Scientist: The target is an ACT domain-containing protein from Anaeroplasma, possibly just one domain of it. Its site consists mainly of strands, bordered by loops and some helix, and the binder is a helical miniprotein of 94 residues.

The target sequence is: MIVNQLAIYTQNDKGNVYNILKILGDKKINIVSLNLADTEDFGILRLITEDNKAAQKALTDEGYMTTLTDLLSIMVKNEPGDLEKILKKLADAKVNIEYIYSYSKDGYTYILIKTDDLEATRKILE

The starting binder is: PSKEEEKKERLRKFVKDLLDILLNVLERLRERSDTDKKEIEEHLKKAKEYKEELENTDSSKDDSIRKKVFKVMNKVAEKYPDAGLIEKIEKAFQ

How do they meet?

Colleague: All the structures and outcomes here are computed predictions, plausible but untested by experiment. On the binder's first helix, R10 forms a salt bridge with target D41, and F14 lies against target Q11 and F42. On the third, F70, M73 and N74 gather around target M65. On the fourth, I86 meets target T67, while I89, E90 and F93 surround target Y9.

Scientist: Each variant is compared with its parent, the best binder so far. What happens with F to L at position 70 and Q to E at position 94?

Colleague: It ranks worse. In the parent, F70 rests against target Y64 and M65, while Q94, in a loop, only grazes target T39. Leucine may cover that patch less well than a ring, but the variant cannot be placed reliably, and either substitution could be responsible.

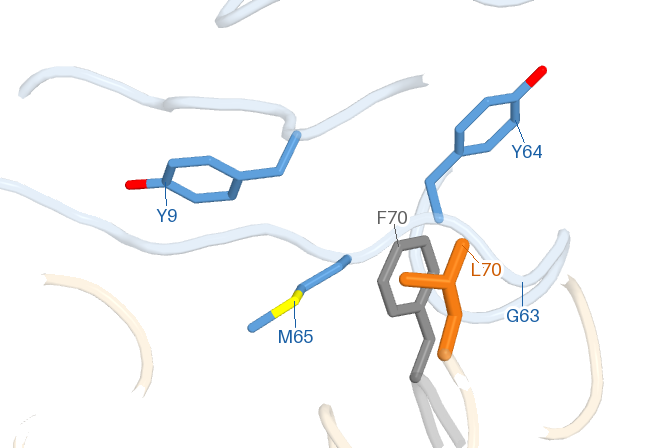
F to L at binder position 70 near target Y64 and M65, with the old side chain gray, the new one orange and target residues blue. Only one of the repeated predictions is pictured each time, with dashes for its possible hydrogen bonds; the text follows the consensus of the predictions, so the two can differ.

Scientist: What about R to K at position 10 with N to K at position 74?

Colleague: The predicted effect is negative. Lysine keeps the charge that R10 offers target D41. At position 74, though, it replaces a short amide that hydrogen bonds to the backbone of target Y64 and T66. Lysine is longer and cannot accept a hydrogen bond, which may matter, although the new contacts are uncertain.

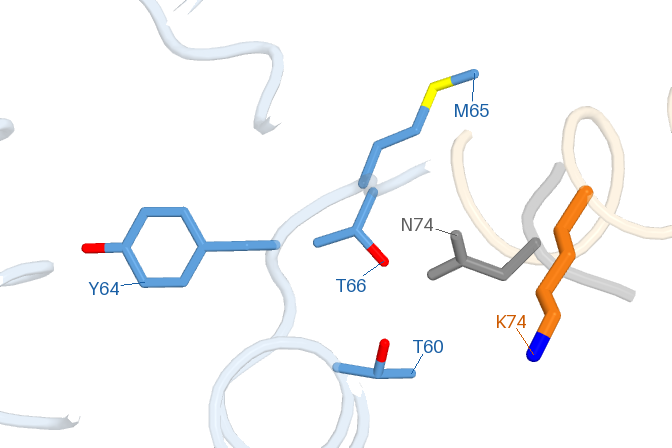
N to K at binder position 74, beside target Y64, M65 and T66.

Scientist: And R to L at position 66 with E to P at position 90?

Colleague: The modelled interaction gets weaker, with no dependable arrangement for the complex. Binder R66 only brushes target G63, but E90 hydrogen bonds to target Y9 and touches I44. Proline cannot supply that bond and might also distort the fourth helix.

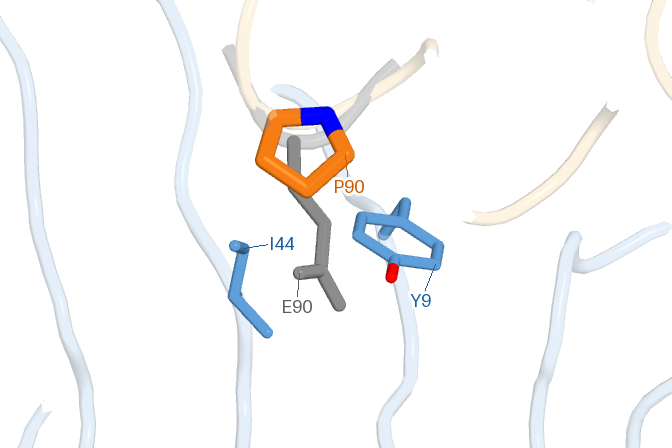
E to P at binder position 90, with target Y9 and I44.

Scientist: How does M to W at position 73 fare alongside N to Y at position 74?

Colleague: It ranks far worse. Both original residues touch target M65, and N74 also bonds to the neighbouring target backbone. Large rings could crowd this close approach by the third helix, though where they would settle is unclear.

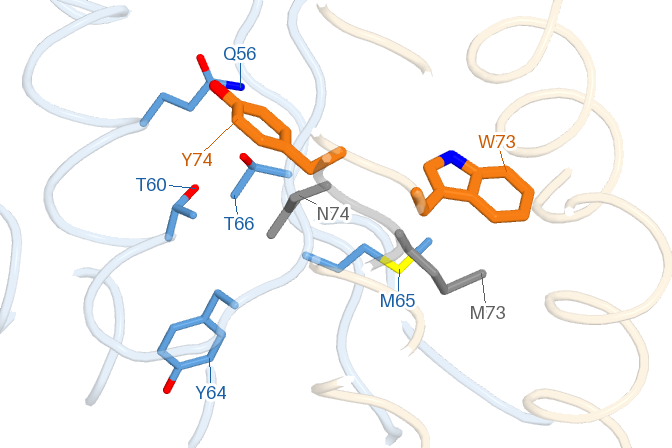
M to W at binder position 73 and N to Y at position 74, around target Y64, M65 and T66.

Scientist: What comes of I to R at position 89 and F to V at position 93?

Colleague: The predicted effect is strongly negative. Binder I89 leans on target Y9, and F93 spans target Y9, F42, G43 and I44. There is no trustworthy new geometry, but adding a charge and shrinking the ring to valine would plausibly leave this largely hydrophobic patch poorly covered.

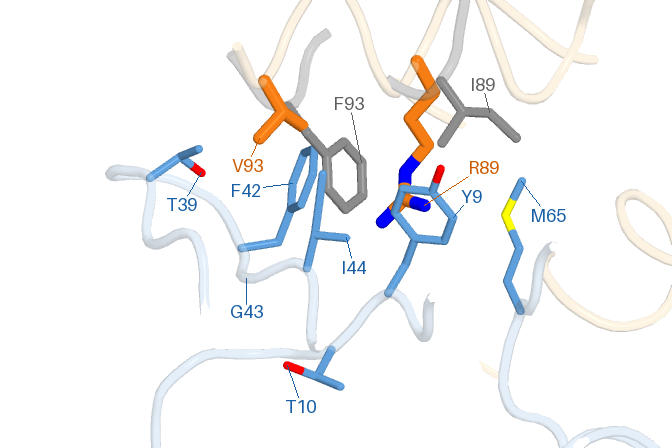
I to R at binder position 89 and F to V at position 93, facing target Y9, F42 and I44.

Scientist: Take F to Y at position 14 with E to S at position 90.

Colleague: That variant ranks worse, and its placement is uncertain. Tyrosine adds a hydroxyl where F14 meets target Q11 and F42, while serine may be too short to reach target Y9 and I44 as E90 does. Either could account for the loss.

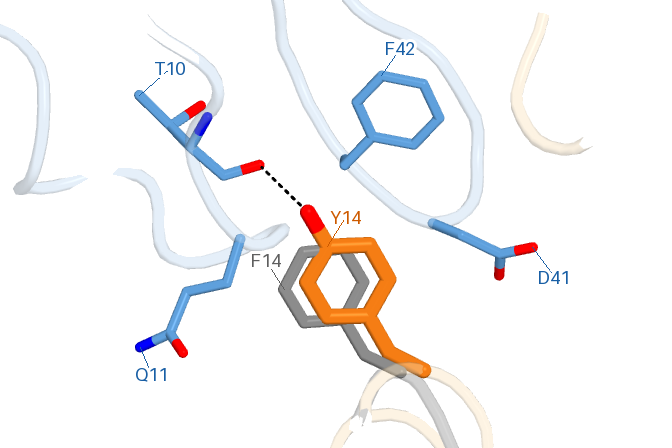
F to Y at binder position 14, near target Q11 and F42.

Scientist: What if E to P at position 90 comes with F to M at position 93?

Colleague: The modelled interaction weakens. Both parent residues contact target Y9 and I44, and the replacements' contacts are unresolved. Proline now appears in two unfavorable pairs, consistent with a disturbed helix, but losing the flat ring of F93 could contribute too.

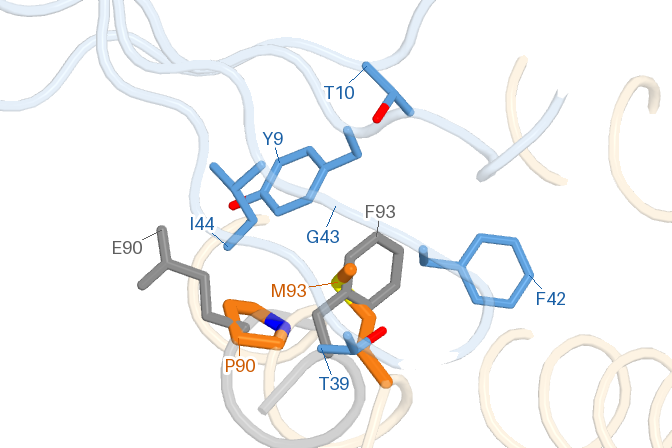
E to P at binder position 90 and F to M at position 93, by target Y9, F42 and I44.

Scientist: And F to L at position 14 with I to L at position 86?

Colleague: This ranks worse. F14 lies against target Q11 and F42, and I86 against target T67. Both replacements remain hydrophobic, so shape may matter at one or both positions, though no reliable complex shows how.

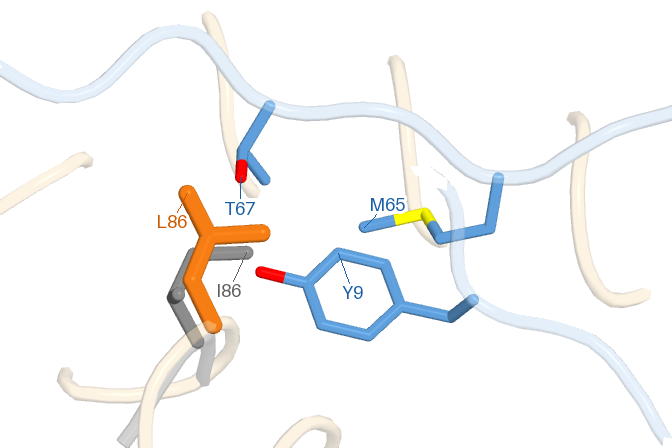
I to L at binder position 86 near target T67, with the variant laid onto the parent's pose.

Scientist: How about R to G at position 10 and N to Y at position 74?

Colleague: The predicted effect is negative, and the binder's position is unsettled. Glycine cannot make the salt bridge to target D41 and tends to loosen helices. Tyrosine removes the amide that bonds to the backbone of target Y64 and T66. The starting design remains the parent.

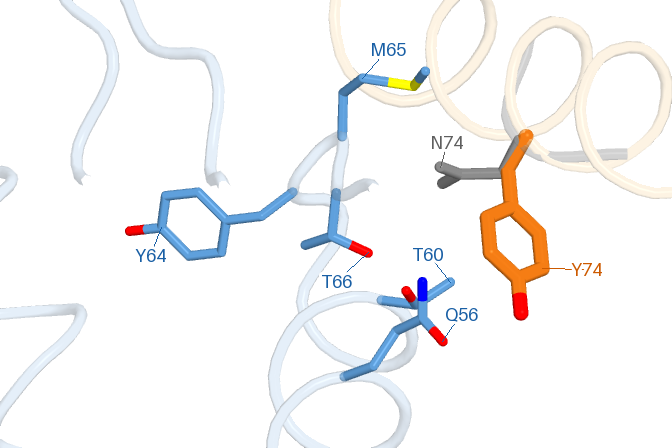
N to Y at binder position 74, with target T60, Y64 and T66.

Scientist: What happens with R to K at position 10 and F to M at position 14?

Colleague: The modelled interaction gets stronger, and this becomes the parent. K10 keeps the salt bridge to target D41, and M14 keeps the contacts with target Q11 and F42. Elsewhere, binder E90 gains a salt bridge to target R46, and F93 reaches target T10. Flexible methionine may let the binder settle differently, but neither substitution can be credited alone.

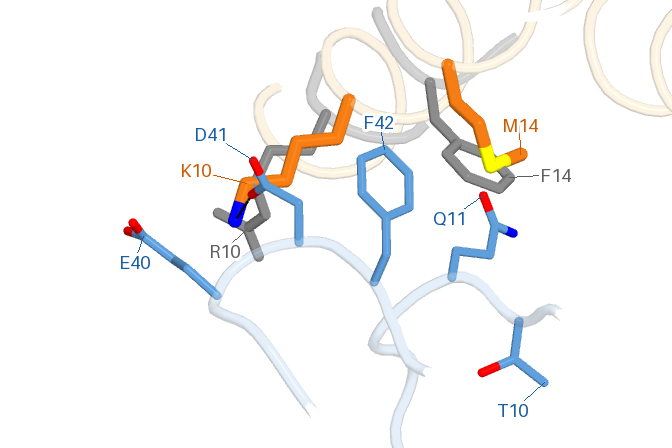
R to K at binder position 10 and F to M at position 14, beside target Q11, D41 and F42.

Scientist: On that parent, what about K to H at position 7 and E to F at position 90?

Colleague: It ranks far worse. K7 only skims target D13, whereas E90 hydrogen bonds to target Y9 and pairs with target R46. Phenylalanine can do neither, which is a plausible cause, although the variant has no clear fit to inspect.

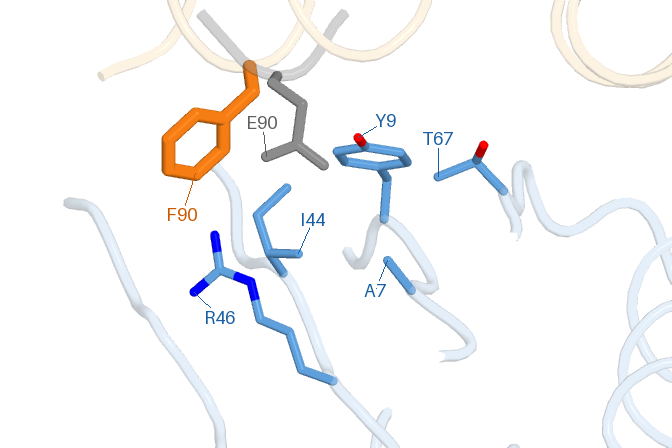
E to F at binder position 90, near target Y9, I44 and R46.

Scientist: And A to S at position 83 with I to P at position 86?

Colleague: The predicted effect is strongly positive, so both are carried forward. Position 83, in a loop, has no lasting target contact before or after, and P86 touches target T67 as isoleucine does. Binder K7 gains a backbone hydrogen bond to target Q11. However, the hydrogen bonds from R66 to the target G63 backbone and from E90 to target Y9 disappear, as does the contact of F93 with target T10.

Those contacts don't explain so large a gain. Proline often suits the start of a helix, so the pair may help shape the turn into the fourth helix.

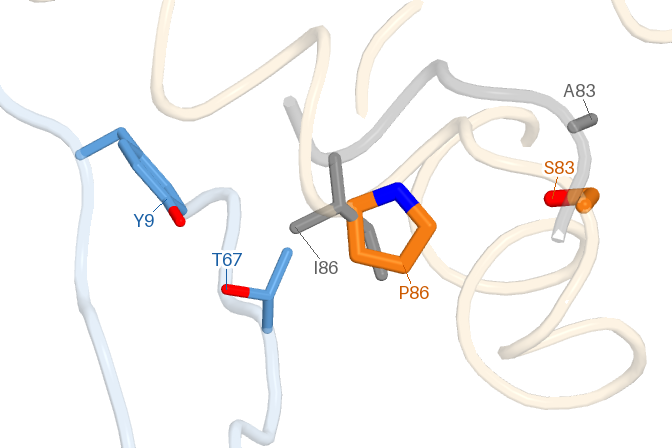
A to S at binder position 83 and I to P at position 86, with target Y9 and T67.

Scientist: What follows from E to D at position 90 and F to Y at position 93?

Colleague: The modelled interaction gets much weaker. D90 keeps the salt bridge to target R46 and hydrogen bonds to target Y9, but no longer touches I44. Y93 stays against target Y9, F42 and I44 while losing M65, and binder K7 loses its bond to target Q11. The added hydroxyl may be awkward in this hydrophobic patch, though this pair cannot show that alone.

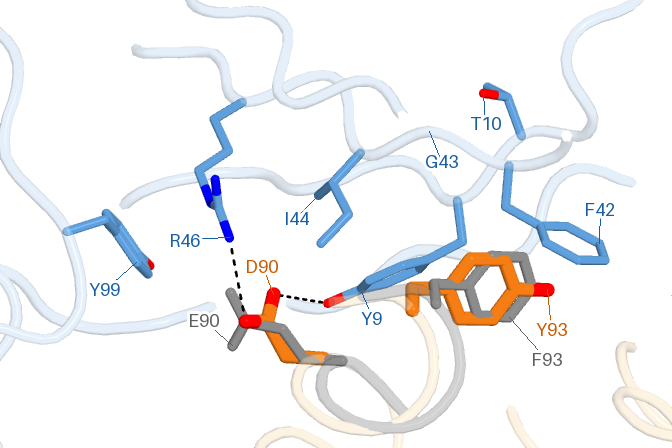
E to D at binder position 90 and F to Y at position 93, facing target Y9, F42, I44 and R46.

Scientist: Suppose E to D at position 90 comes with E to L at position 6 instead.

Colleague: The ranking is essentially unchanged, and the parent stays. Neither residue at position 6 holds a target contact. D90 again bonds to target Y9 and R46, giving up the I44 contact but also avoiding the like charge of target E98. Aspartate seems tolerable, which points toward Y93 as the previous variant's problem.

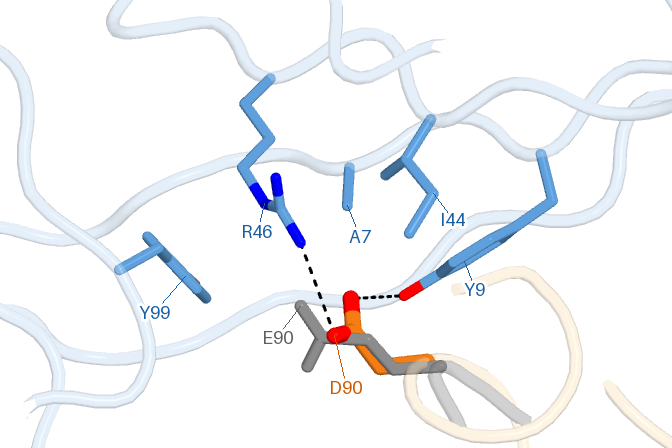
E to D at binder position 90, beside target Y9, I44 and R46.

Scientist: What about L to F at position 11 with I to L at position 89?

Colleague: That ranks worse. Position 11 still touches target Q11, and position 89 still meets target Y9 and M65. Their neighbours shift, however: binder K7 loses its bond to target Q11, E90 stops resting against target Y9, and F93 trades target M65 for T10. The altered shapes may nudge the whole interface.

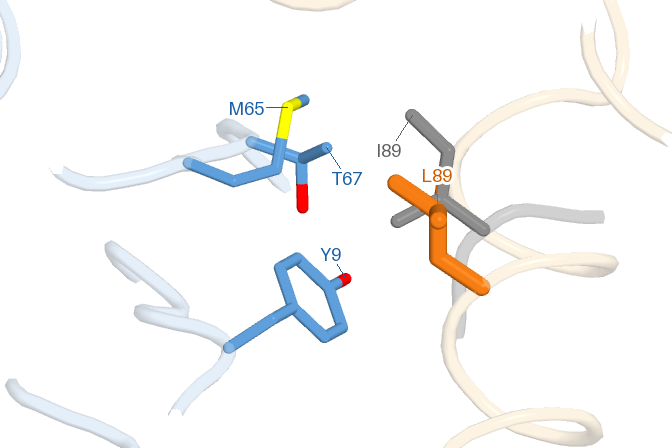
I to L at binder position 89, near target Y9 and M65.

Scientist: And L to F at position 11 with E to A at position 52?

Colleague: The predicted effect is negative. F11 retains the contact with target Q11, and position 52, on the second helix, makes no persistent contact either way. The contacts offer no explanation, although F11 is common to both of these poorer variants.

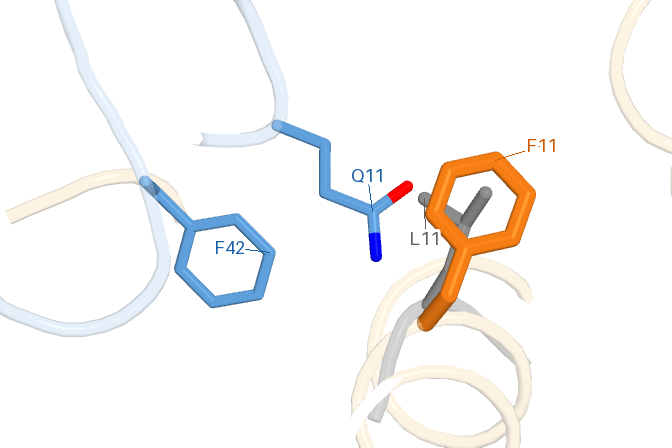
L to F at binder position 11, with target Q11 and F42.

Scientist: How does E to Q at position 78 fare with P to H at position 86?

Colleague: It ranks far worse. E78 lies against target Q56, which Q78 scarcely reaches. H86 still touches target T67, but binder K7 loses its bond to target Q11 and F93 leaves target M65. Losing proline's rigidity may be the cause, though position 78 could share the blame.

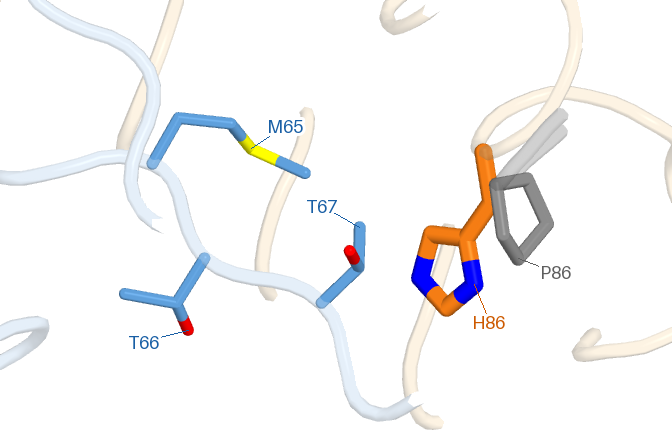
P to H at binder position 86, beside target M65, T66 and T67.

Scientist: What about K to F at position 71 and F to Y at position 93?

Colleague: The modelled interaction becomes much weaker. Position 71 has no stable target contact in either form. Y93 again loses target M65, and the bond from binder K7 to target Q11 again disappears. The same pattern with different partner substitutions suggests that the hydroxyl is poorly accommodated.

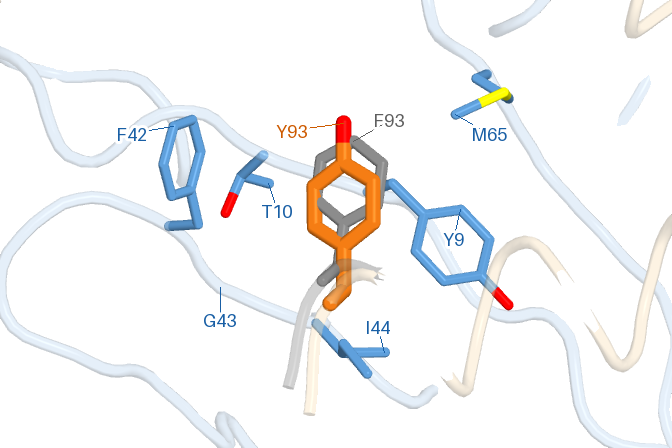
F to Y at binder position 93, among target Y9, F42, I44 and M65.

Scientist: Which design comes out best overall?

Colleague: The one carrying R to K at position 10, F to M at position 14, A to S at position 83 and I to P at position 86. It ranks far better than the start, and its interface is predicted with confidence.

Its sequence is: PSKEEEKKEKLRKMVKDLLDILLNVLERLRERSDTDKKEIEEHLKKAKEYKEELENTDSSKDDSIRKKVFKVMNKVAEKYPDSGLPEKIEKAFQ

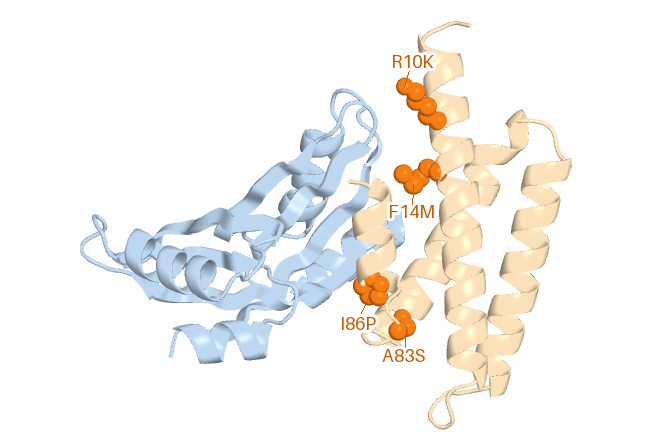
The whole final complex, with the target pale blue, the binder pale orange and side chains that differ from the start as orange spheres.

Scientist: So what does this target want from a binder?

Colleague: The predictions favor hydrophobic cover over target Y9, F42, I44 and M65. Binder F93 spans that patch, supported by I89, with M14 against target F42 and L18, F70 and M73 against target M65.

Around it, they favor matched polar groups: a positive residue at binder position 10 for target D41, asparagine at 74 for the backbone of target Y64 and T66, and an acid at 90 for target R46. In the best design, binder K7 also engages target Q11 and D13, and E78 meets target Q56. Proline at 86, against target T67, is favored together with serine at 83.

They argue against tyrosine or smaller side chains at 93, losing the acid at 90, long or bulky replacements at 74, and phenylalanine at 11. Because the substitutions all come in pairs, each preference at a single position remains an inference.